# An antibody Fv against a Rieske iron-sulfur subunit

Our target is the cytochrome bc1 complex Rieske iron-sulfur subunit from Streptomycetaceae: MSDHPATRRTVLQSAAVASVACLGLSACGGPKPMPETDLGSPEQVPVGGAKVFPEQRVIVAQPAKGSFKAFSARCTHQGCVVGGNVDSHGVVTCPCHGSRFNTATGAVVQGPADAPLDTVPVRVRGGKLIAGGAQG

Our starting Fv, with VH and VL each numbered sequentially, is: VH: EVQLVESGAEVKKPGASVKVSCKASGYTFTKYQITWVRQAPGQGLEWMGWILPKIDLTNYAQRLQGRVTMTTDTSTSTAYMELRSLRSDDTAVYYCARLYFSRGPGPQIYLDPWGQGTLVTVSS VL: DIQMTQSPSSLSASVGDRVTITCRASQSVILFLNWYQQKPGKAPKLLISAASRLQSGVPSRFSGSGSGTDFTLTISSLQPDDFATYYCQQIWDGSRTFGQGTKLEIK

Co-folded model of the target and the binder:
Amino acid sequence: MSDHPATRRTVLQSAAVASVACLGLSACGGPKPMPETDLGSPEQVPVGGAKVFPEQRVIVAQPAKGSFKAFSARCTHQGCVVGGNVDSHGVVTCPCHGSRFNTATGAVVQGPADAPLDTVPVRVRGGKLIAGGAQG
Amino acid sequence: EVQLVESGAEVKKPGASVKVSCKASGYTFTKYQITWVRQAPGQGLEWMGWILPKIDLTNYAQRLQGRVTMTTDTSTSTAYMELRSLRSDDTAVYYCARLYFSRGPGPQIYLDPWGQGTLVTVSS
Amino acid sequence: DIQMTQSPSSLSASVGDRVTITCRASQSVILFLNWYQQKPGKAPKLLISAASRLQSGVPSRFSGSGSGTDFTLTISSLQPDDFATYYCQQIWDGSRTFGQGTKLEIK
């Protein structure tokens, strides 16, 4: 019998949306997905880097050409907008209390925040970065 | 109603210290930082620093490092700013203000409300 | 600390004039830029946050624009209540530095 990884992101997508909503979120409804939002040209995001979209509260990284990841720019400490230039280590700083996050992973680099940034779906459609909506 | 009420005006001699208080009401005191800003007569606004209540995380303006201390008392929802080794050019109105931020869309981060201001006069 | 430079330092204008005030940051602050109005003897009052977001209760003749390092406050048709001093403020890097102010006086 082949060994299967015990937990996969795909399993969490289909069955665990309700389970994840109950485990870490109020009222089992969880956070509502961000509506689909047009961020403009994917050329705004440097290859090997990231860009903050503060109006839409989204950070988008492009770790390899044409490959995008996105995170909520909502600071997990108290909900302030994470902004700032992405520094030479790929890190952004929240202006409210100085929490710092890795833009490639969403991980906390420096408190007072103690949880990673939420992930956000992102894709290129019609030559534009589209954040939010259903994962696809 | 969100309010910040500051202590009364003070007259000090050079070399003394002053401690201005700022009592907050109408909101969760520990959620937002308190920022201190001063304004010398006829001059612009000068940021002095901020404090996050309870954990007492601070950030001071570089030119005031070593002379300023900010503290809070969460049981009374009061912030304090102490400025030491006073000089005549420290004569100013001293404001406290809450750094508000929204959890909604967009980067809405700003100072609101402000205290009424505390005049500190330093004279021989 | 990020330096904020306002221009002009003062200006005289008449009721009905269109007025522009500029603010330049020493490095990009993206959209983390506020505008305040201050009248003599009063604490500053927020007009605009996030470079262009008008605060509730502020007249629509006020507008803000810009991003990065260059920002503008515009009053489209000056009213008597608008004679005051105006300040920009950045809130980008944990410092909260202000421009030096622009005093707007009646001509």

Every structure and outcome here is computed, and none has been measured.

## CDR-H2 and CDR-L1

We begin with VH L52Y, at a leucine that rests against target H97. The modelled interaction gets stronger. Tyrosine keeps that contact, reaches target H77 and P112, and hydrogen-bonds to H77. A broad ring probably covers this histidine and proline surface more fully, and the mutant becomes the running best.

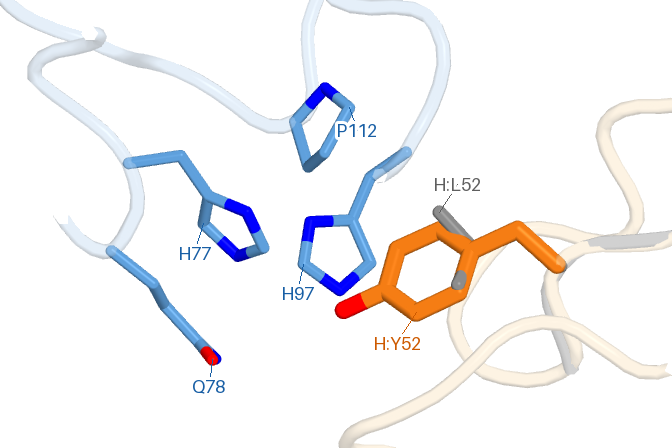
VH L52Y by target H77, Q78, H97 and P112, with the old side chain gray, the new one orange and target residues blue. Dashes in these pictures mark polar contacts in a single prediction; the text follows the consensus of the predictions, so the two can differ.

Next comes VL I30S, where isoleucine lies against target P54 and E55. The predicted effect is positive, so we keep it. Serine only grazes those residues, while VL F32 gains contact with target V81. Perhaps a branched hydrocarbon fits poorly beside the glutamate.

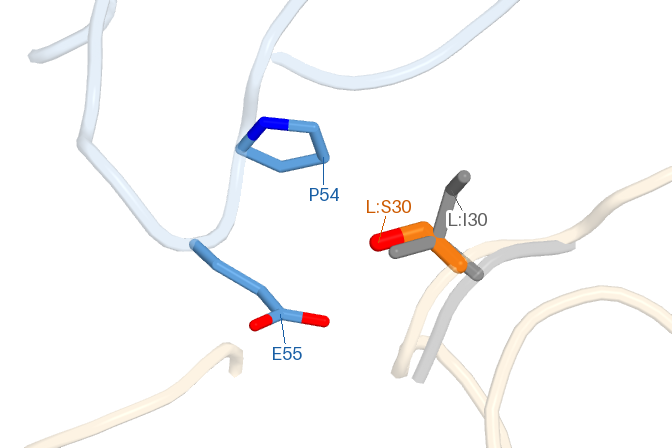
VL I30S near target P54 and E55.

Now we pair VH Y52F with VL L31F. The tyrosine touches target H77, H97 and P112, and the leucine touches target E55. The mutant scores level with the running best, and we keep neither edit. VH F52 holds the same contacts, and VL F31 adds target P54. Unless the edits offset each other, the ring at VH 52 seems to matter more than its hydroxyl.

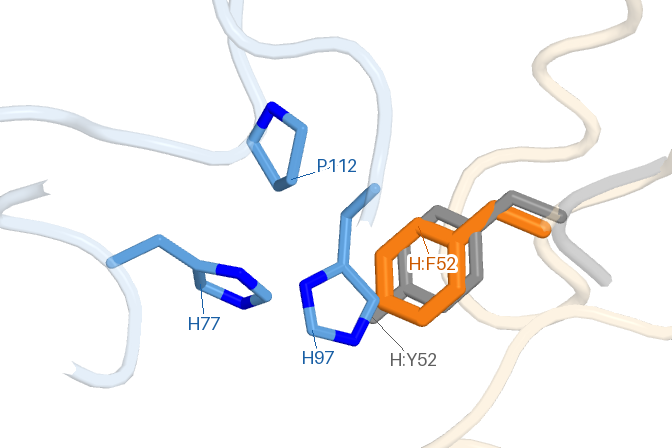
VH Y52F beside target H77, H97 and P112.

## CDR-H3 and CDR-L3

Consider VH F101Y with VH I109Q. The phenylalanine meets target Q78, C96 and H97, and the isoleucine meets target C80 and C96. This mutant underperforms badly in silico and is dropped. Yet both new residues form hydrogen bonds, tyrosine to target Q78 and glutamine to the backbone of target V81. Burying polar groups beside the cysteines may cost more than those bonds repay, though we cannot separate the edits.

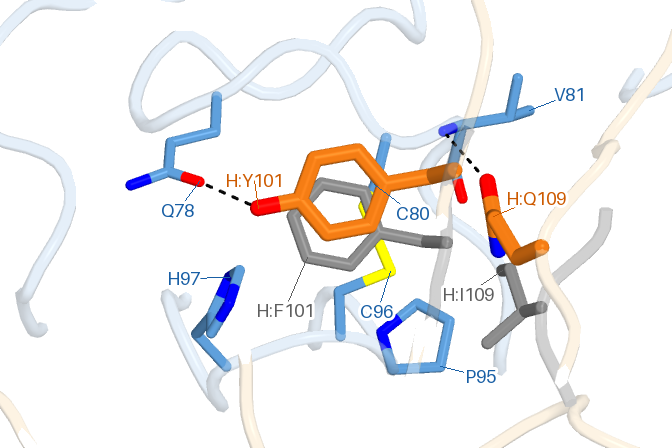
VH F101Y and I109Q among target Q78, C80, V81, P95, C96 and H97.

In CDR-L3 we try VL I91F and VL R96T. The isoleucine brushes target P95, and the arginine hydrogen-bonds to that proline's backbone. The mutant scores above the running best and replaces it. Phenylalanine still only brushes P95, and threonine makes no lasting target contact. The contacts do not explain the gain, and neither edit can claim it alone.

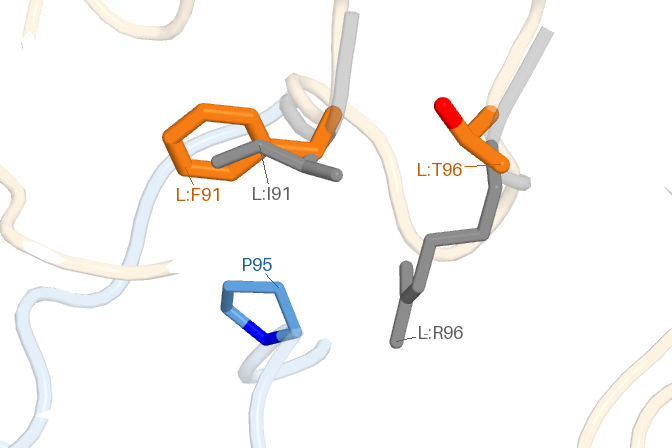
VL I91F and R96T near target P95.

## CDR-L1 and the heavy-chain loops

VL L31I replaces a leucine lying against target E55. The modelled interaction gets weaker, so leucine stays. Isoleucine hardly reaches E55, perhaps because branching close to the backbone puts its bulk in the wrong place.

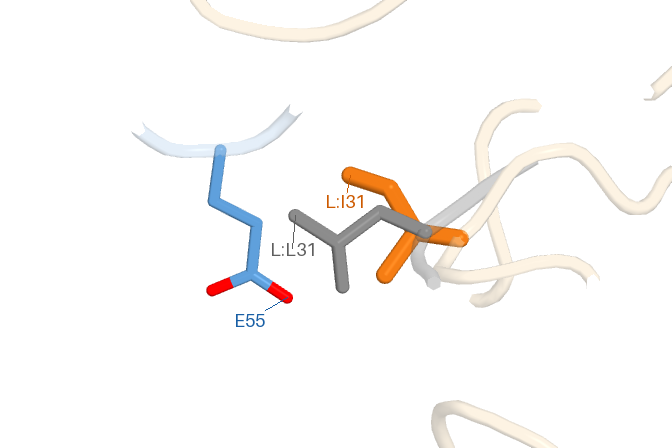
VL L31I beside target E55.

Take VH L99Q together with VH F101V. The leucine contacts target C96, while the phenylalanine spans target Q78, C80, C96 and H97. The predicted effect is negative, and we discard the pair. Glutamine only skims target P95 and C96, and valine retains just C96 and H97. Thinner packing could be responsible, but this mutant cannot tell us which edit matters.

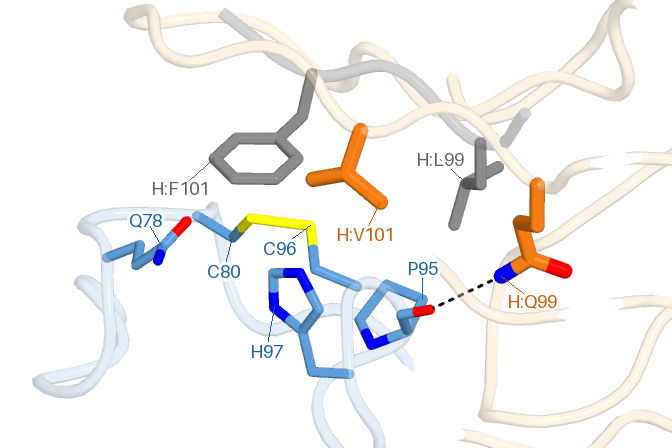
VH F101V and L99Q by target Q78, C80, P95, C96 and H97.

Our next mutant combines VH K31Y, VL Q27H and VL S30M. The lysine's backbone hydrogen-bonds to target H97, the glutamine hydrogen-bonds to target N85, and the serine grazes target P54 and E55. It scores far below the running best and is set aside. The backbone bond survives, and methionine settles against P54 and E55. However, both VL 27 and VL W92 lose their bonds to N85, a plausible cause that we cannot pin on one edit.

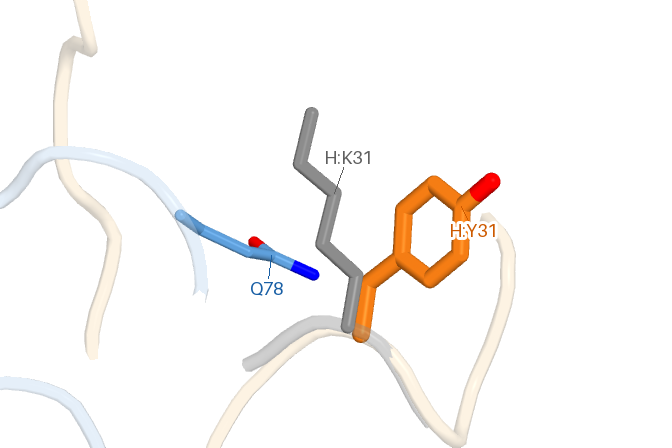
VH K31Y with target Q78.

VH Q33N shortens a glutamine that touches target C96 and H97 and hydrogen-bonds to the backbone of target P95 and C96. The predicted effect is neutral, and glutamine stays. Asparagine loses the P95 bond but keeps the C96 bond and the H97 contact, so either amide apparently serves.

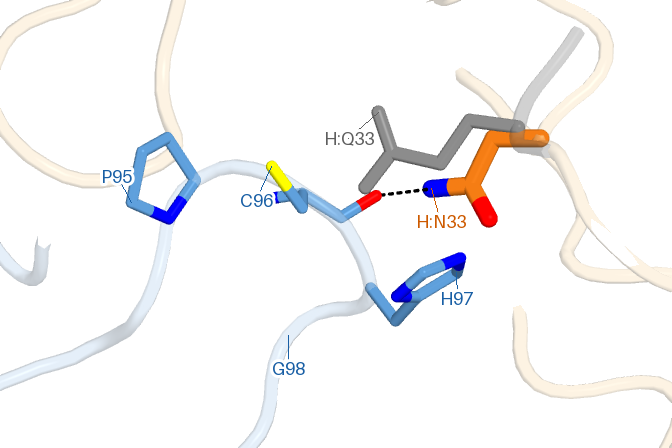
VH Q33N near target P95, C96, H97 and G98.

Now we enlarge three residues with VH L57F, VH G106A and VL F91W. The leucine sits against target G98 and Q110, the glycine is just within reach of target R57, and the phenylalanine brushes target P95. The modelled interaction gets much weaker, and we keep none of them. The new residues have the same partners, with tryptophan closer against P95, while VH Q33 loses target H97. Crowding is possible, but the contacts give no clear explanation.

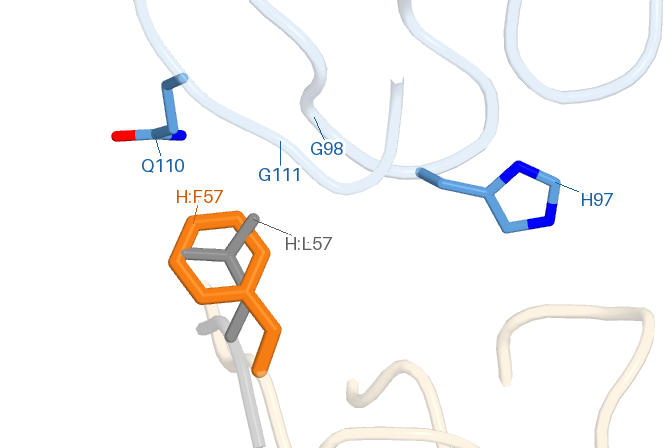
VH L57F by target H97, G98, Q110 and G111.

Here we combine VH F101Y and VL F32E. The VH ring covers target Q78, C80, C96 and H97, and the VL ring covers target P54, V81 and G83. The mutant falls far short of the running best in silico and is dropped. Tyrosine hydrogen-bonds to Q78 and H97, but glutamate finds no stable partner. Uncovering that nonpolar patch is a likely cost, although tyrosine may contribute too.

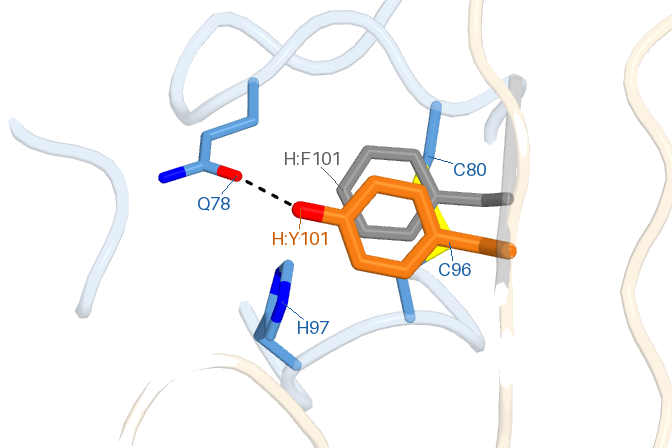
VH F101Y among target Q78, C80, C96 and H97.

We then try VH L99Q alone, replacing the leucine against target C96. It scores below the running best, so leucine remains. Glutamine trades that contact for a hydrogen bond to the backbone of target P95, suggesting that a nonpolar side chain suits this spot better. This edit could account for the earlier loss with VH F101V.

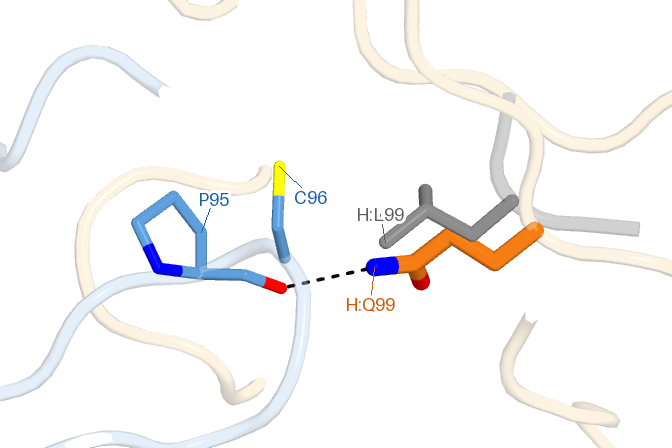
VH L99Q beside target P95 and C96.

Next we bring together VH F101V, VL S30Y and VL L33F. The phenylalanine spans target Q78, C80, C96 and H97, the serine grazes target P54 and E55, and the leucine has no persistent target contact. The mutant outperforms the running best in silico, and all three edits carry forward.

Valine touches only C96, and VL F33 stays off the target. Tyrosine lies along P54 and E55 and hydrogen-bonds to target K51, while VL F32 gains target P95 and VL W92 gains target V52. Broader light-chain contact may explain the gain, though no edit is isolated. Both serine and tyrosine offer VL 30 a hydroxyl, which may suit these charged neighbours.

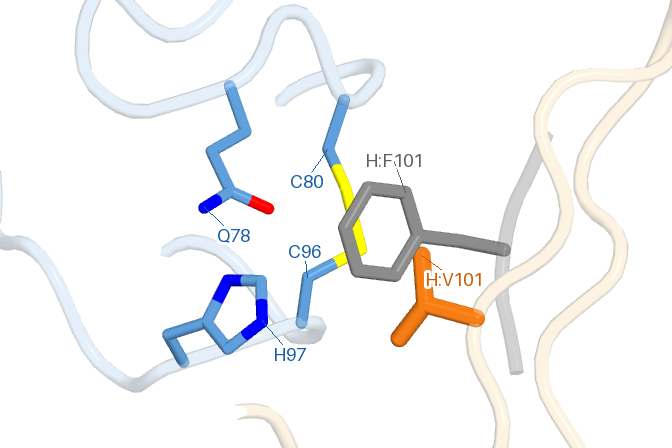
VH F101V by target Q78, C80, C96 and H97.

VL F32E now appears alone, replacing the ring over target P54, V81, G83 and P95. The predicted effect is strongly negative, and phenylalanine stays. Again glutamate makes no lasting contact, and VL Y30 also loses target E55. A charged group is probably a poor substitute on this largely nonpolar surface.

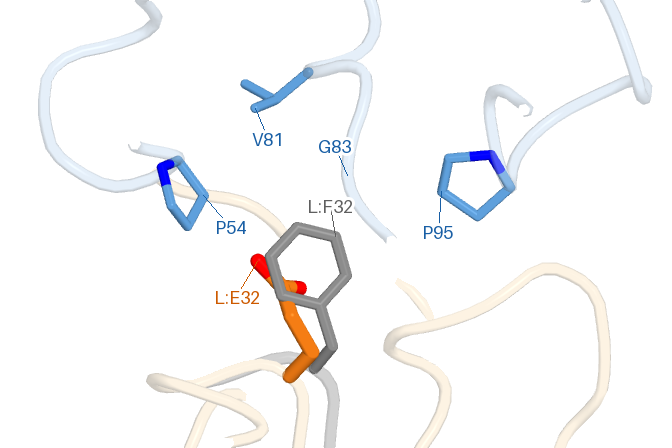
VL F32E near target P54, V81, G83 and P95.

On the heavy chain we try VH Y52A, V101Q and I109L. The tyrosine touches target H97 and P112, the valine target C96, and the isoleucine target P95 and C96. The modelled interaction gets much weaker, and the mutant is discarded. Leucine preserves its predecessor's contacts and glutamine adds target C80, but alanine loses P112 and scarcely meets H97. Losing the ring is a likely cause, given our first mutant, though the other edits may share the cost.

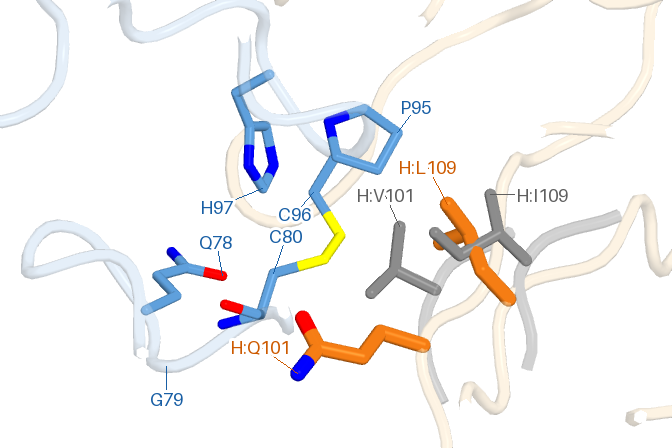
VH V101Q and I109L among target Q78, G79, C80, P95, C96 and H97.

## CDR-L3 and the tip of CDR-H3

VL W92E replaces a tryptophan that covers target V52, P54, G83 and G84 and hydrogen-bonds to target N85 and, backbone to backbone, G84. The mutant underperforms by a wide margin in silico, so tryptophan stays. Glutamate still hydrogen-bonds to G84 and N85 but loses V52 and P54, and VL F32 loses target P54 and V81. Polar bonds apparently cannot replace the ring's broad nonpolar face.

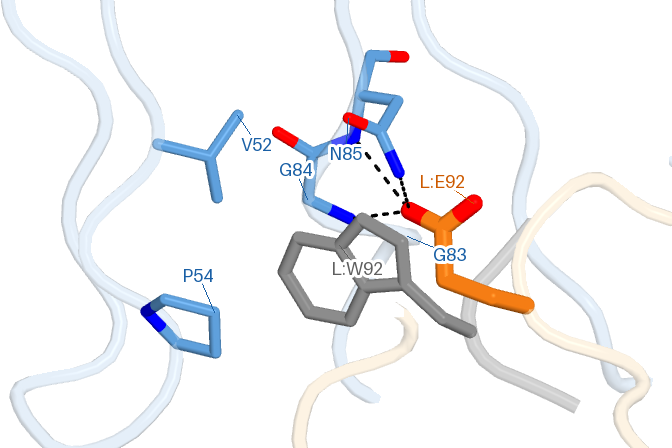
VL W92E beside target V52, P54, G83, G84 and N85.

VH G106S changes a glycine that only just meets target R57. The modelled interaction is about unchanged, and we keep glycine. Serine makes the same faint contact, suggesting room for a small side chain but little benefit.

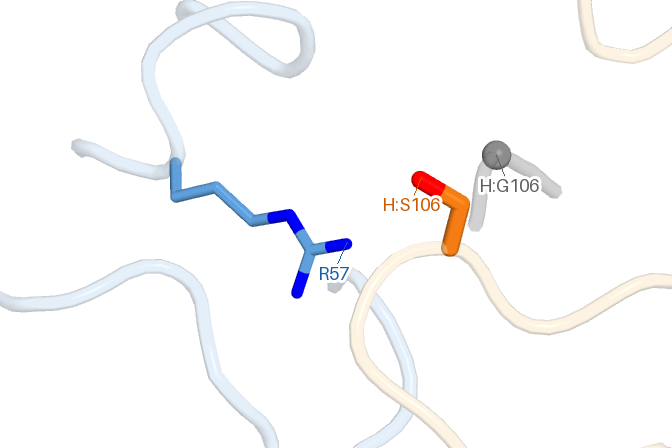
VH G106S near target R57.

## The whole interface

The overall best carries VH L52Y and F101V with VL I30Y, L33F, I91F and R96T. It scores far above the start, and its predicted interface is confident.

Here is its sequence: VH: EVQLVESGAEVKKPGASVKVSCKASGYTFTKYQITWVRQAPGQGLEWMGWIYPKIDLTNYAQRLQGRVTMTTDTSTSTAYMELRSLRSDDTAVYYCARLYVSRGPGPQIYLDPWGQGTLVTVSS VL: DIQMTQSPSSLSASVGDRVTITCRASQSVYLFFNWYQQKPGKAPKLLISAASRLQSGVPSRFSGSGSGTDFTLTISSLQPDDFATYYCQQFWDGSTTFGQGTKLEIK

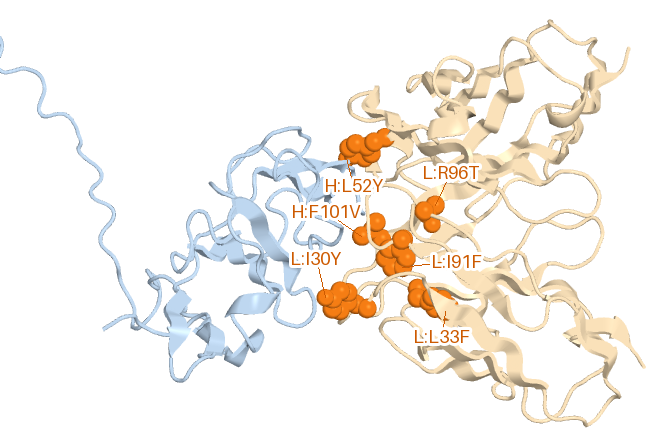
The final complex, with the target pale blue, the binder pale orange and side chains that differ from the start as orange spheres.

So what does this target want? The predictions favor aromatic rings at VL 32, over target P54, V81, G83 and P95, and at VL 92, over target V52, P54, G83 and G84. They also favor a ring at VH 52, against target H97 and P112. At VL 30, tyrosine reaching target K51 belongs to the best combination.

Around target P95 and C96, they lean toward nonpolar side chains: leucine at VH 99, valine or phenylalanine at VH 101, and isoleucine at VH 109. They support an amide at VH 33 for the backbone of target C96, leucine over isoleucine at VL 31, and probably keeping the hydrogen bonds from VL Q27 and W92 to target N85.

Above all, the predictions argue against glutamate at VL 32 or VL 92, and against giving up nonpolar contact just to gain a hydrogen bond.